The starting design is a 78-residue helical minibinder directed at the bacterial very short patch repair endonuclease. Its structures and all changes in binding are computed, and none has been checked by experiment.

Target sequence: MADVHTKEQRSFNMSKVRSSNTKPEVKLRKALFAERFRYSLHNKKLPGKPDIVLRKYKTIIQVNGCFWHGHEGCRYFIIPKTRTEFWTHKITGTANRDKINNKKLTDLGWKVITVWECDLKTDKFEETLLEVFEQIKNES

Starting binder: MSKKERKKLEKEASSVIDRALELKAKLEKNPNDIEAIEEYEKAIEQLMEYQKKGVLDPADKVIVRILKRFLKKIKKSQ

Predicted structure:
């Protein structure tokens, strides 16, 4: 299990925080780091290879793209009118894998927080961040 | 401002944010490091200028607010 408290692991996390990429996930990671949360990234040993792992809190954060993961009711989730059956099947498959992997993680004792990219791209970022902080600290 | 210039400033601001995050982590361990405090304060001043130019997105603005809050805290403890 990754431990982000070692000198090397802290340096590794800063490298990931310094990514030149402006993706919403990176912004979330920077905000978590700014509030003294420490984490590891892309843990390949856990079901679903989760994006962000906070071992101290037994918590996983998954950042989902709204189209690929089928964010219901989101303006960024519109199934294309061409090849609609193909896209519906592909997105449904992803959603089913998400459900299975989340179940495996919770069975292993992990708390799983799902964050949608749209909620990180807009003026909702602060609201989303506060909800994530609350969920991380919430004992379950 | 041109699209190219805006992208350049956005990348610069991102780099300054990253430096400020590093300094904050350093100062959390050693809050009396005067050189780091001065460097941190200058980084925040730069970020406020980028904000005035409109190159910080909503997430960056929240991160800058967190950075400013910490600066206020460590200056009070001096």
């Amino acid at each position: 299990m990754a431990d982000v408290h070692t000198k090397e692991q802290r340096s590794f996390n800063m490298s990931k925080v310094r990514s030149s990429n402006t993706k919403p996930e990176v912004k979330l990671r920077k905000a978590l780091f700014a509030e003294r949360f420490r984490y590891s990234l892309h843990n390949k040993k856990l079901p679903g290879k989760p994006d962000i792992v906070l071992r101290k809190y037994k918590t996983i954060i998954q950042v989902n793209g709204c189209f690929w993961h089928g964010h219901e009711g989101c303006r960024y989730f519109i199934i294309p009118k061409t090849r609609t059956e193909f896209w519906t099947h592909k997105i449904t498959g992803t959603a089913n894998r998400d459900k299975i992997n989340n179940k495996k993680l919770t069975d292993l004792g992990w708390k799983v927080i799902t964050v949608w990219e749209c909620d990180l791209k807009t003026d909702k970022f602060e609201e989303t961040l506060l909800e994530v902080f609350e969920q991380i600290k919430n004992e379950s | 401002m041109s699209k190219k210039e805006r992208k350049k400033l956005e990348k610069e601001a991102s780099s300054v944010i990253d430096r400020a995050l590093e300094l904050k982590a350093k100062l959390e361990k050693n809050p009396n490091d005067i050189e780091a405090i001065e460097e941190y304060e200058k980084a925040i001043e730069q970020l406020m200028e980028y904000q005035k130019k409109g190159v910080l997105d909503p997430a960056d603005k929240v991160i800058v607010r967190i950075l400013k809050r910490f600066l206020k805290k460590i200056k009070k403890s001096q």

The binder rests on its first and third helices. In helix 1, Leu21 and Ala25 cover target Phe33, flanked by salt bridges from Asp18 and Glu28. In helix 3, Ala59, Val62, Ile63 and Ile66 lie across a surface that includes target Ala31, Ala34 and Phe125, again bordered by charged pairs. Each round makes substitutions in the best binder so far, called the baseline.

## Round 1

The first variant has leucine in place of Glu22 and tryptophan in place of Arg65. Glu22 touches target Met14 and pairs with target Arg18, while Arg65 pairs with target Glu126. If tested, it should come out far behind the baseline. No reliable pose emerges, perhaps because both helices lose charge pairing.

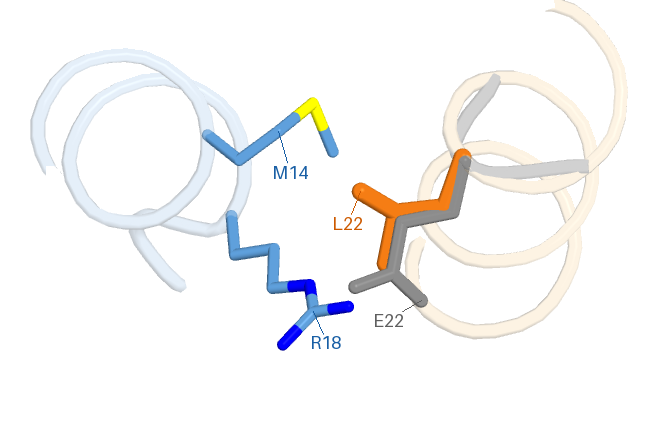
Leucine (orange) in place of Glu22 (gray), overlaid on the earlier pose, with target Met14 and Arg18 in blue. Each close-up shows one of several predicted models, with close polar atoms joined by dashes; the description keeps to bonds found in a majority of the models.

## Round 2

Glycine goes in place of Asp18, the partner of target Lys30, and leucine in place of Glu28, which bridges to target Arg36 and Arg38. According to the prediction, the variant binds far worse. Its placement is uncertain. Losing the acids probably hurts on this basic surface, and glycine may also loosen the helix.

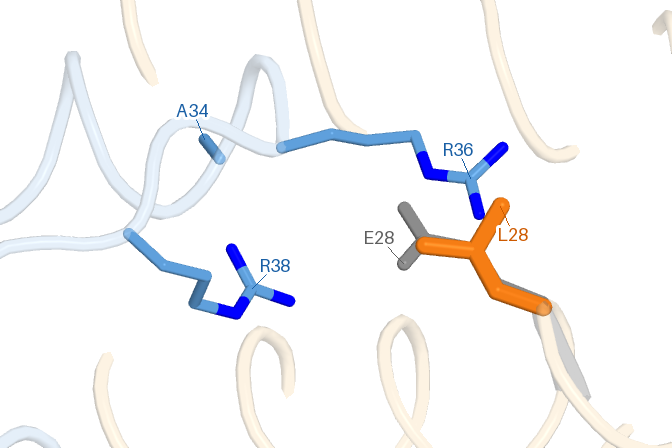
Leucine in place of Glu28 on the earlier pose, near target Arg36 and Arg38.

## Round 3

This round puts glutamate in place of Ile17 and of Ile63, aspartate in place of Lys29, and arginine in place of Pro58. Pro58 touches target Thr122 and Asp123, Ile63 touches target Ala31, and the others lack persistent contacts. In the calculation, the set appears to compromise binding severely. No convincing complex forms, and burying a charge at position 63 is one plausible cause.

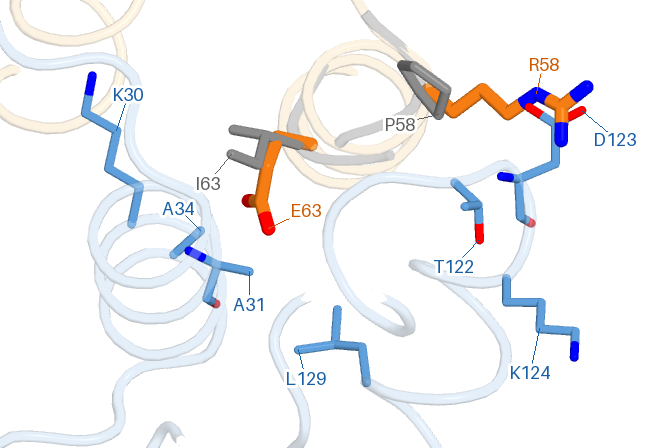
Glutamate in place of Ile63 and arginine in place of Pro58 on the earlier pose, near target Ala31, Thr122 and Asp123.

## Round 4

Glutamate stands in place of Lys29, which has no regular target partner, and valine in place of Arg65, which pairs with target Glu126. The model estimates that binding diminishes. The binder adopts a different pose in which neither new residue holds a contact, suggesting that the lost salt bridge helps position it.

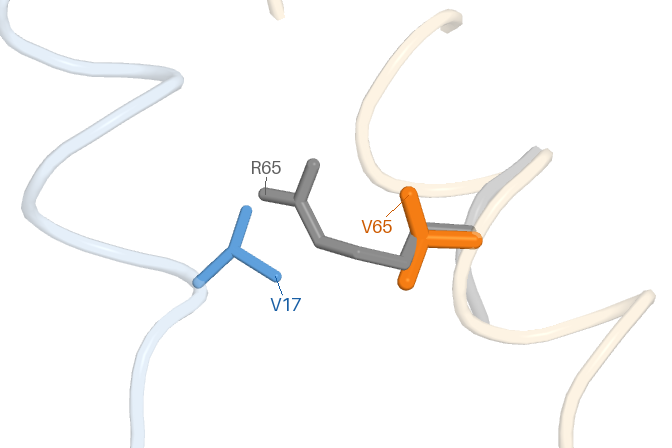
Valine in place of Arg65, with target Val17 and the old binder overlaid on the new pose.

## Round 5

Helix 1 receives asparagine in place of Asp18 and glutamine in place of Glu28, the acids facing target Lys30, Arg36 and Arg38. Helix 3 receives methionine in place of Val62 and tyrosine in place of Arg65, which between them contact target Phe125 and Glu126. The predicted binding outlook is strongly negative. The binder relocates: Asn18 hydrogen-bonds to target Arg83, Met62 meets target Phe67 and Trp87, and Tyr65 meets target Trp68. Neutralizing the charged residues may remove its preference for the original site.

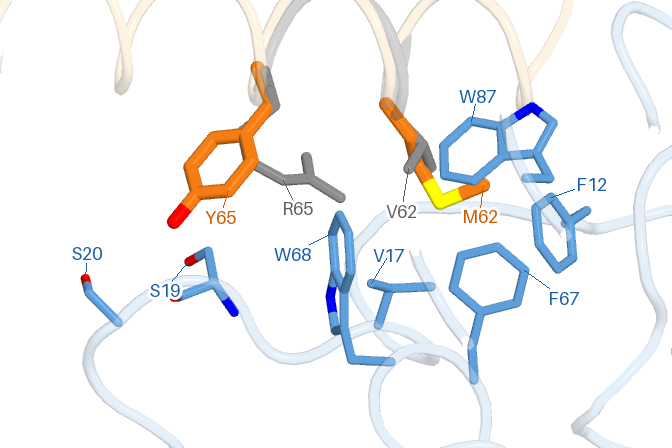
Methionine in place of Val62 and tyrosine in place of Arg65 in the new pose, with target Phe67, Trp68 and Trp87.

## Round 6

Tyrosine goes in place of Ala59, which lies against target Lys27 and Phe125, and glutamate in place of Lys73, which has no lasting contact. In a test, this variant is expected to come out ahead, and it becomes the baseline.

Tyr59 keeps the alanine's contacts, reaches target Pro24, Lys121 and Thr122, and hydrogen-bonds to the backbone of target Leu120. Nearby, Asp57 gains a salt bridge to target Lys23, while Pro58 leaves target Asp123. The ring probably fills space that a methyl group cannot, although Glu73, still without a partner, may also contribute.

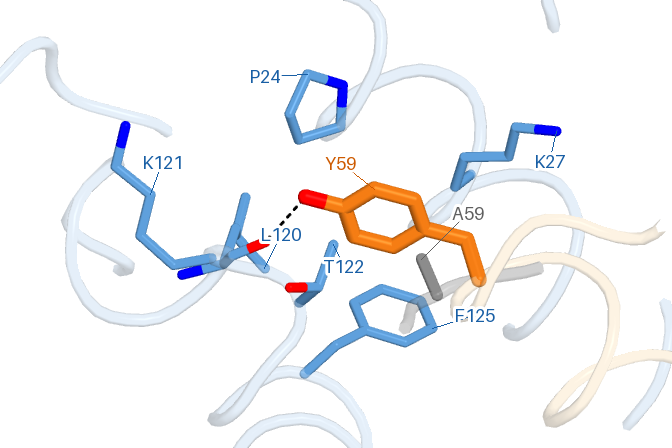
Tyrosine in place of Ala59, among target Pro24, Lys27, Leu120 and Phe125.

## Round 7

Next come methionine in place of Ile63, now touching target Lys27 and Ala31, and lysine in place of Ile66, touching target Ala34 and Glu35. The prediction has this variant binding far worse, with no dependable pose. The small target alanines seem to suit compact hydrophobic partners better than flexible or charged ones.

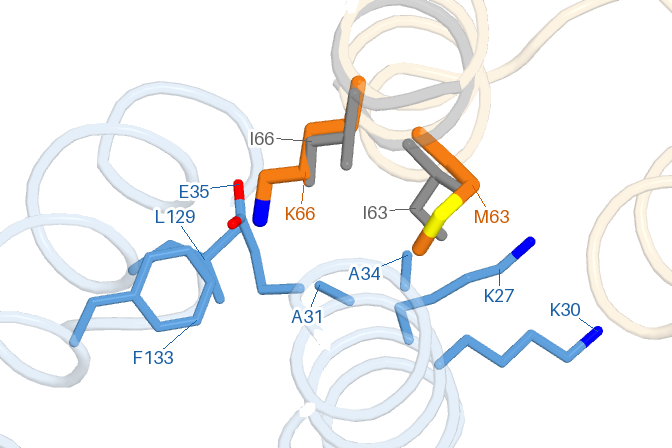
Methionine in place of Ile63 and lysine in place of Ile66 on the earlier pose, near target Ala31, Ala34 and Glu35.

## Round 8

Histidine goes in place of Glu22, which now only grazes target Phe12, and lysine in place of Arg65, the partner of target Glu126. As computed, the pair appears to boost binding, and both are carried forward. Lys65 preserves the salt bridge, His22 has no stable contact, and Ile66 loses touch with target Glu35. These contacts do not explain the gain.

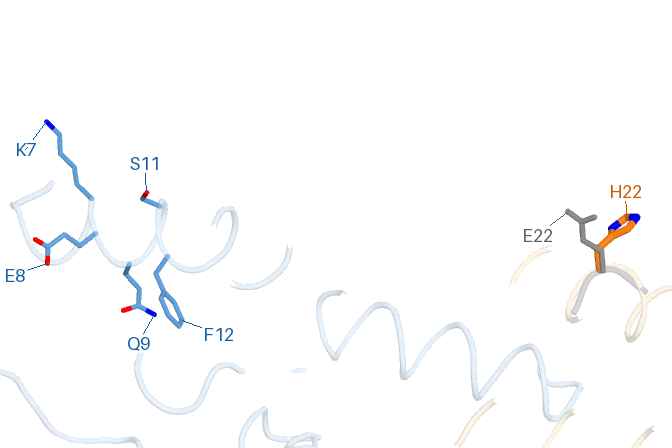
Histidine in place of Glu22, with target Gln9, Ser11 and Phe12.

## Round 9

This variant has arginine in place of Lys8, outside the interface, and asparagine in place of Asp60, which forms a salt bridge with target Lys27. The model estimates a large loss of binding. Arg8 stays unengaged, Asn60 hydrogen-bonds to target Lys27, and Ile63 picks up target Lys30. A neutral amide is probably a poor replacement for the charge, despite its similar shape.

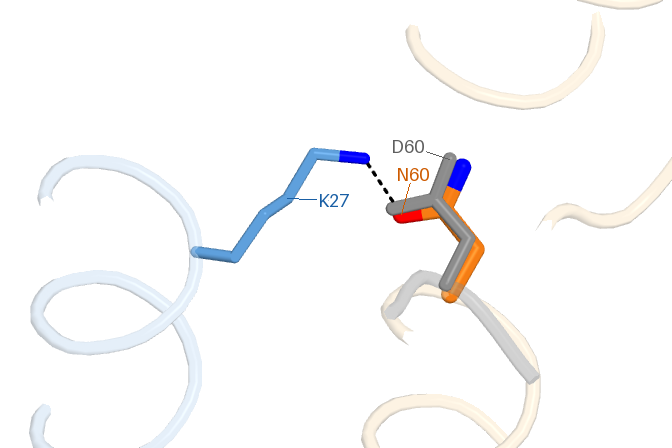
Asparagine in place of Asp60, beside target Lys27.

## Round 10

Methionine goes in place of Lys7, also outside the interface, and valine in place of Ile63, which rests on target Ala31. The computed outlook for binding is sharply negative. Met7 finds no partner, and the pose shifts, with Val63 meeting target Lys30 and Tyr59 losing target Pro24. Isoleucine's extra carbon may keep helix 3 seated.

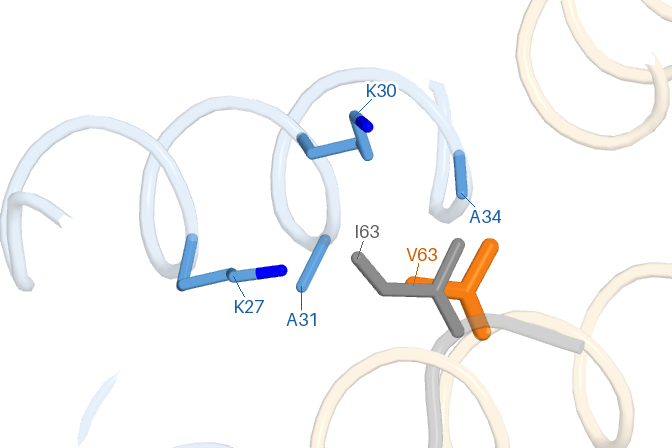
Valine in place of Ile63, with target Lys27, Lys30, Ala31 and Ala34.

## Round 11

The substitutions are arginine in place of Lys7 and of Lys65, leucine in place of Asp57, and isoleucine in place of Glu73. Loop residue Asp57 pairs with target Lys27, Lys65 pairs with target Glu126, and Glu73 brushes target Arg36. If tested, the variant should fall far behind the baseline. The model cannot place it reliably. Since earlier baselines accommodate Arg65, the loss of Asp57 is a likelier cause, though it is not isolated.

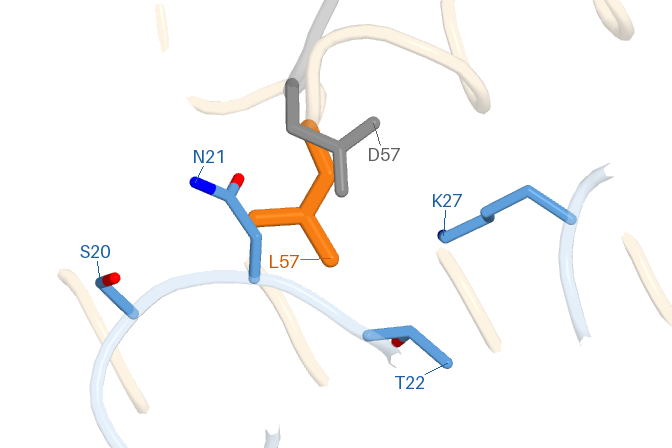
Leucine in place of Asp57 on the earlier pose, near target Asn21, Thr22 and Lys27.

## Round 12

Glutamate goes in place of Lys24 and threonine in place of Arg69. Lys24 hydrogen-bonds to the backbone of target Ala34, close to the like charge of target Arg36, and Arg69 pairs with target Glu35. Predicted binding is far worse than the baseline's. In a different pose, Glu24 pairs with target Lys90 and Thr69 has no partner. Losing one charge pair while offering another may favor the move.

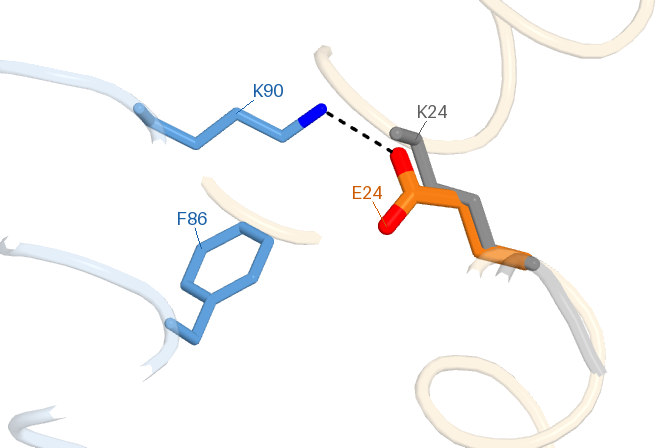
Glutamate in place of Lys24 in the new pose, with target Phe86 and Lys90.

## Round 13

This round puts tyrosine in place of Glu10 and of Ala25, glycine in place of Asp18, and phenylalanine in place of Tyr59. Glu10 is unengaged, Ala25 touches target Phe33, Asp18 pairs with target Lys30, and Tyr59 bonds to the backbone of target Leu120. In the calculation, binding appears badly compromised, and no clear pose results. The missing hydroxyl, the lost salt bridge and crowding at position 25 could each contribute.

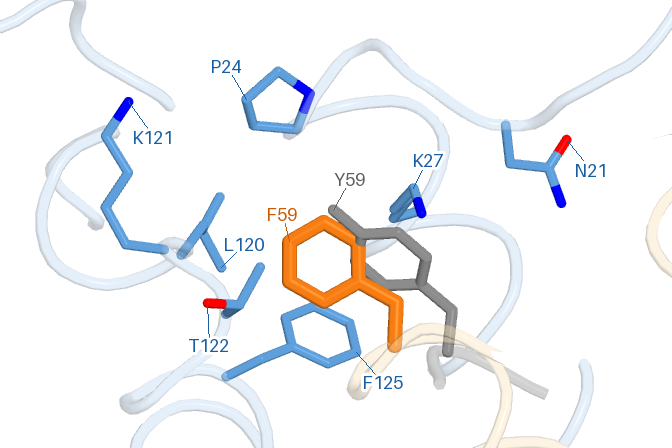
Phenylalanine in place of Tyr59, with target Pro24, Leu120 and Phe125.

## Round 14

Glutamate stands in place of Asp57, the partner of target Lys27, and valine in place of Ile66, which touches target Ala34. The model estimates greatly diminished binding and offers no trustworthy pose. Both substitutions conserve chemistry, so side-chain length probably matters at one or both sites.

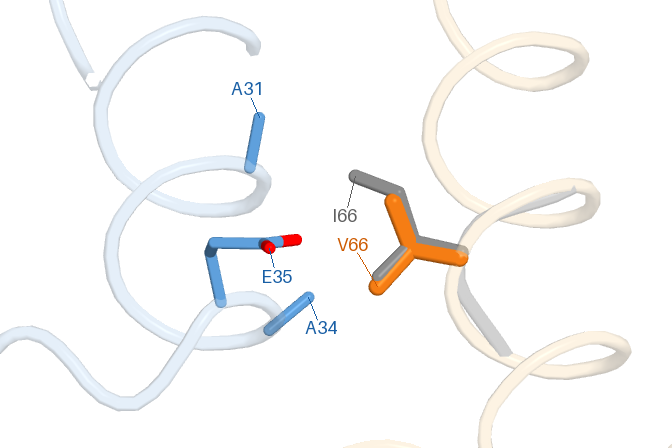
Valine in place of Ile66 on the earlier pose, near target Ala31, Ala34 and Glu35.

## Round 15

Helix 1 takes arginine in place of Lys8, glutamate in place of His22, serine in place of Lys24, and aspartate in place of Glu28. Lys8 and His22 are unengaged, Lys24 bonds to target Ala34 near target Arg36, and Glu28 pairs with target Arg36 and Arg38. The predicted binding outlook is positive, and all four enter the baseline.

Asp28 retains the salt bridges, the restored Glu22 touches target Arg10, and Arg8 and Ser24 make no sustained contact. In helix 3, Ile66 gains target Ala31 and Glu35, and Leu67 gains target Ala34. Relieving repulsion between Lys24 and target Arg36 may let the binder settle more snugly, but no substitution can be credited alone. The presence of Arg8 here also points to Asn60 as the liability in round 9.

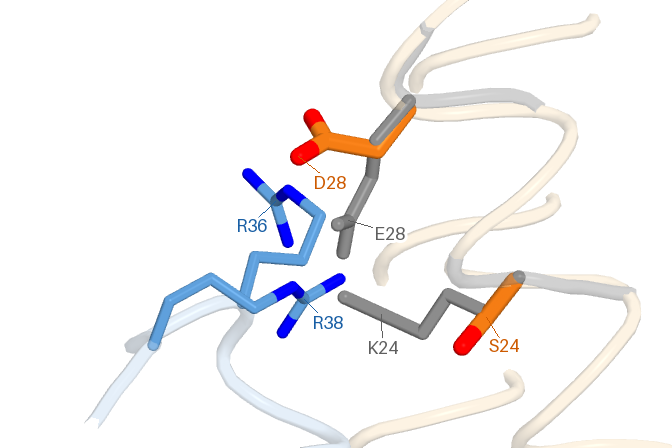
Aspartate in place of Glu28 and serine in place of Lys24 in the new pose, with target Arg36 and Arg38.

## Round 16

Valine goes in place of Leu21, which spans target Lys30, Phe33 and Ala34, and phenylalanine in place of Arg69, the partner of target Glu35. A test would be expected to put this variant far behind the baseline. Val21 reaches only target Phe33, and Phe69 finds no lasting partner. Thinner packing and the lost salt bridge are both plausible causes.

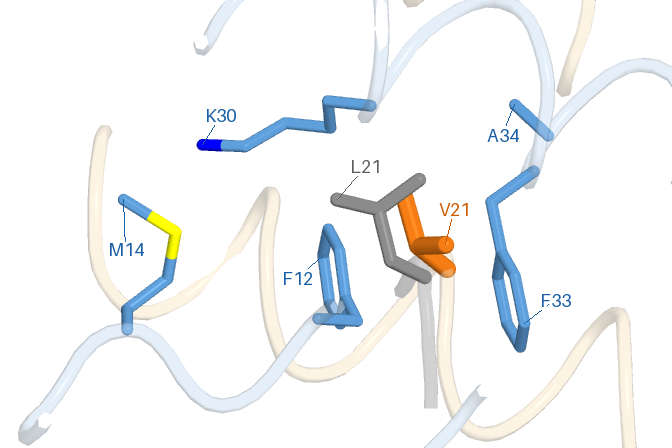
Valine in place of Leu21, with target Lys30, Phe33 and Ala34.

## Round 17

The variant carries tyrosine in place of Leu21, isoleucine in place of Asn30, valine in place of Asp57, and glutamine in place of Tyr59. Leu21 covers the patch around target Phe33, Asn30 is unengaged, Asp57 pairs with target Lys23 and Lys27, and Tyr59 lies against target Pro24, Phe125 and their neighbors. According to the prediction, it binds far worse. No credible pose is found, probably because packing and charge pairing are disturbed together.

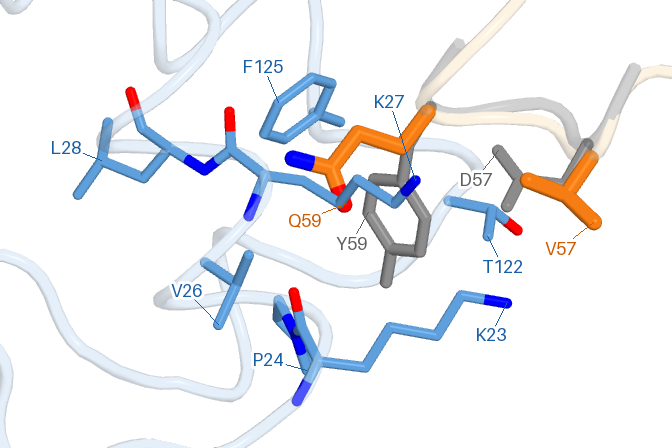
Glutamine in place of Tyr59 and valine in place of Asp57 on the earlier pose, near target Lys23, Pro24, Lys27 and Phe125.

## The resulting design

The best design is the baseline from round 15, predicted to bind far better than the start and modelled with a confident interface. It differs from the start by Arg8, Ser24, Asp28, Tyr59, Lys65 and Glu73.

Final binder: MSKKERKRLEKEASSVIDRALELSAKLDKNPNDIEAIEEYEKAIEQLMEYQKKGVLDPYDKVIVKILKRFLKEIKKSQ

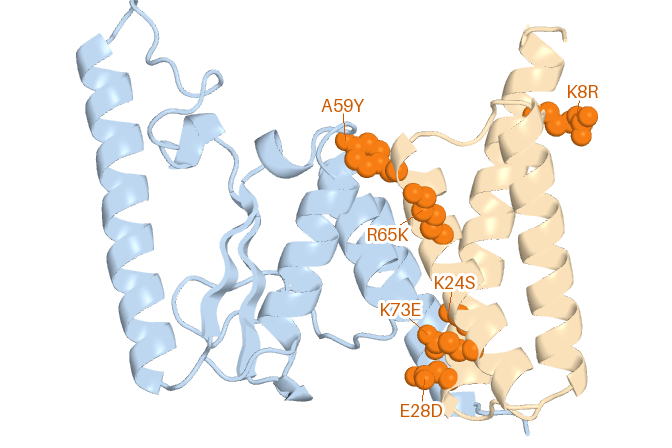
The final complex, with the target pale blue, the binder pale orange and the side chains that differ from the start as orange spheres.

The predictions favor a closely fitted hydrophobic center. Leu21 and the small Ala25 cover target Phe33, Ile63 and Ile66 cover target Ala31 and Ala34, and Val62 meets target Phe125. At binder position 59 they favor tyrosine, which combines broad packing with a hydrogen bond to the target backbone.

Around that center they favor complementary charges: Asp18 for target Lys30, an acid at position 28 for target Arg36 and Arg38, and Asp57 and Asp60 for target Lys27. Glu73 also pairs with target Arg36 in the final model. The target's Glu126 and Glu35 call for basic partners, supplied by Lys65 and Arg69.

Because every variant combines substitutions, these preferences remain inferences. The predictions argue against neutralizing the charged rim, placing charge in the hydrophobic center, or shortening Leu21, Ile63 or Ile66 to valine.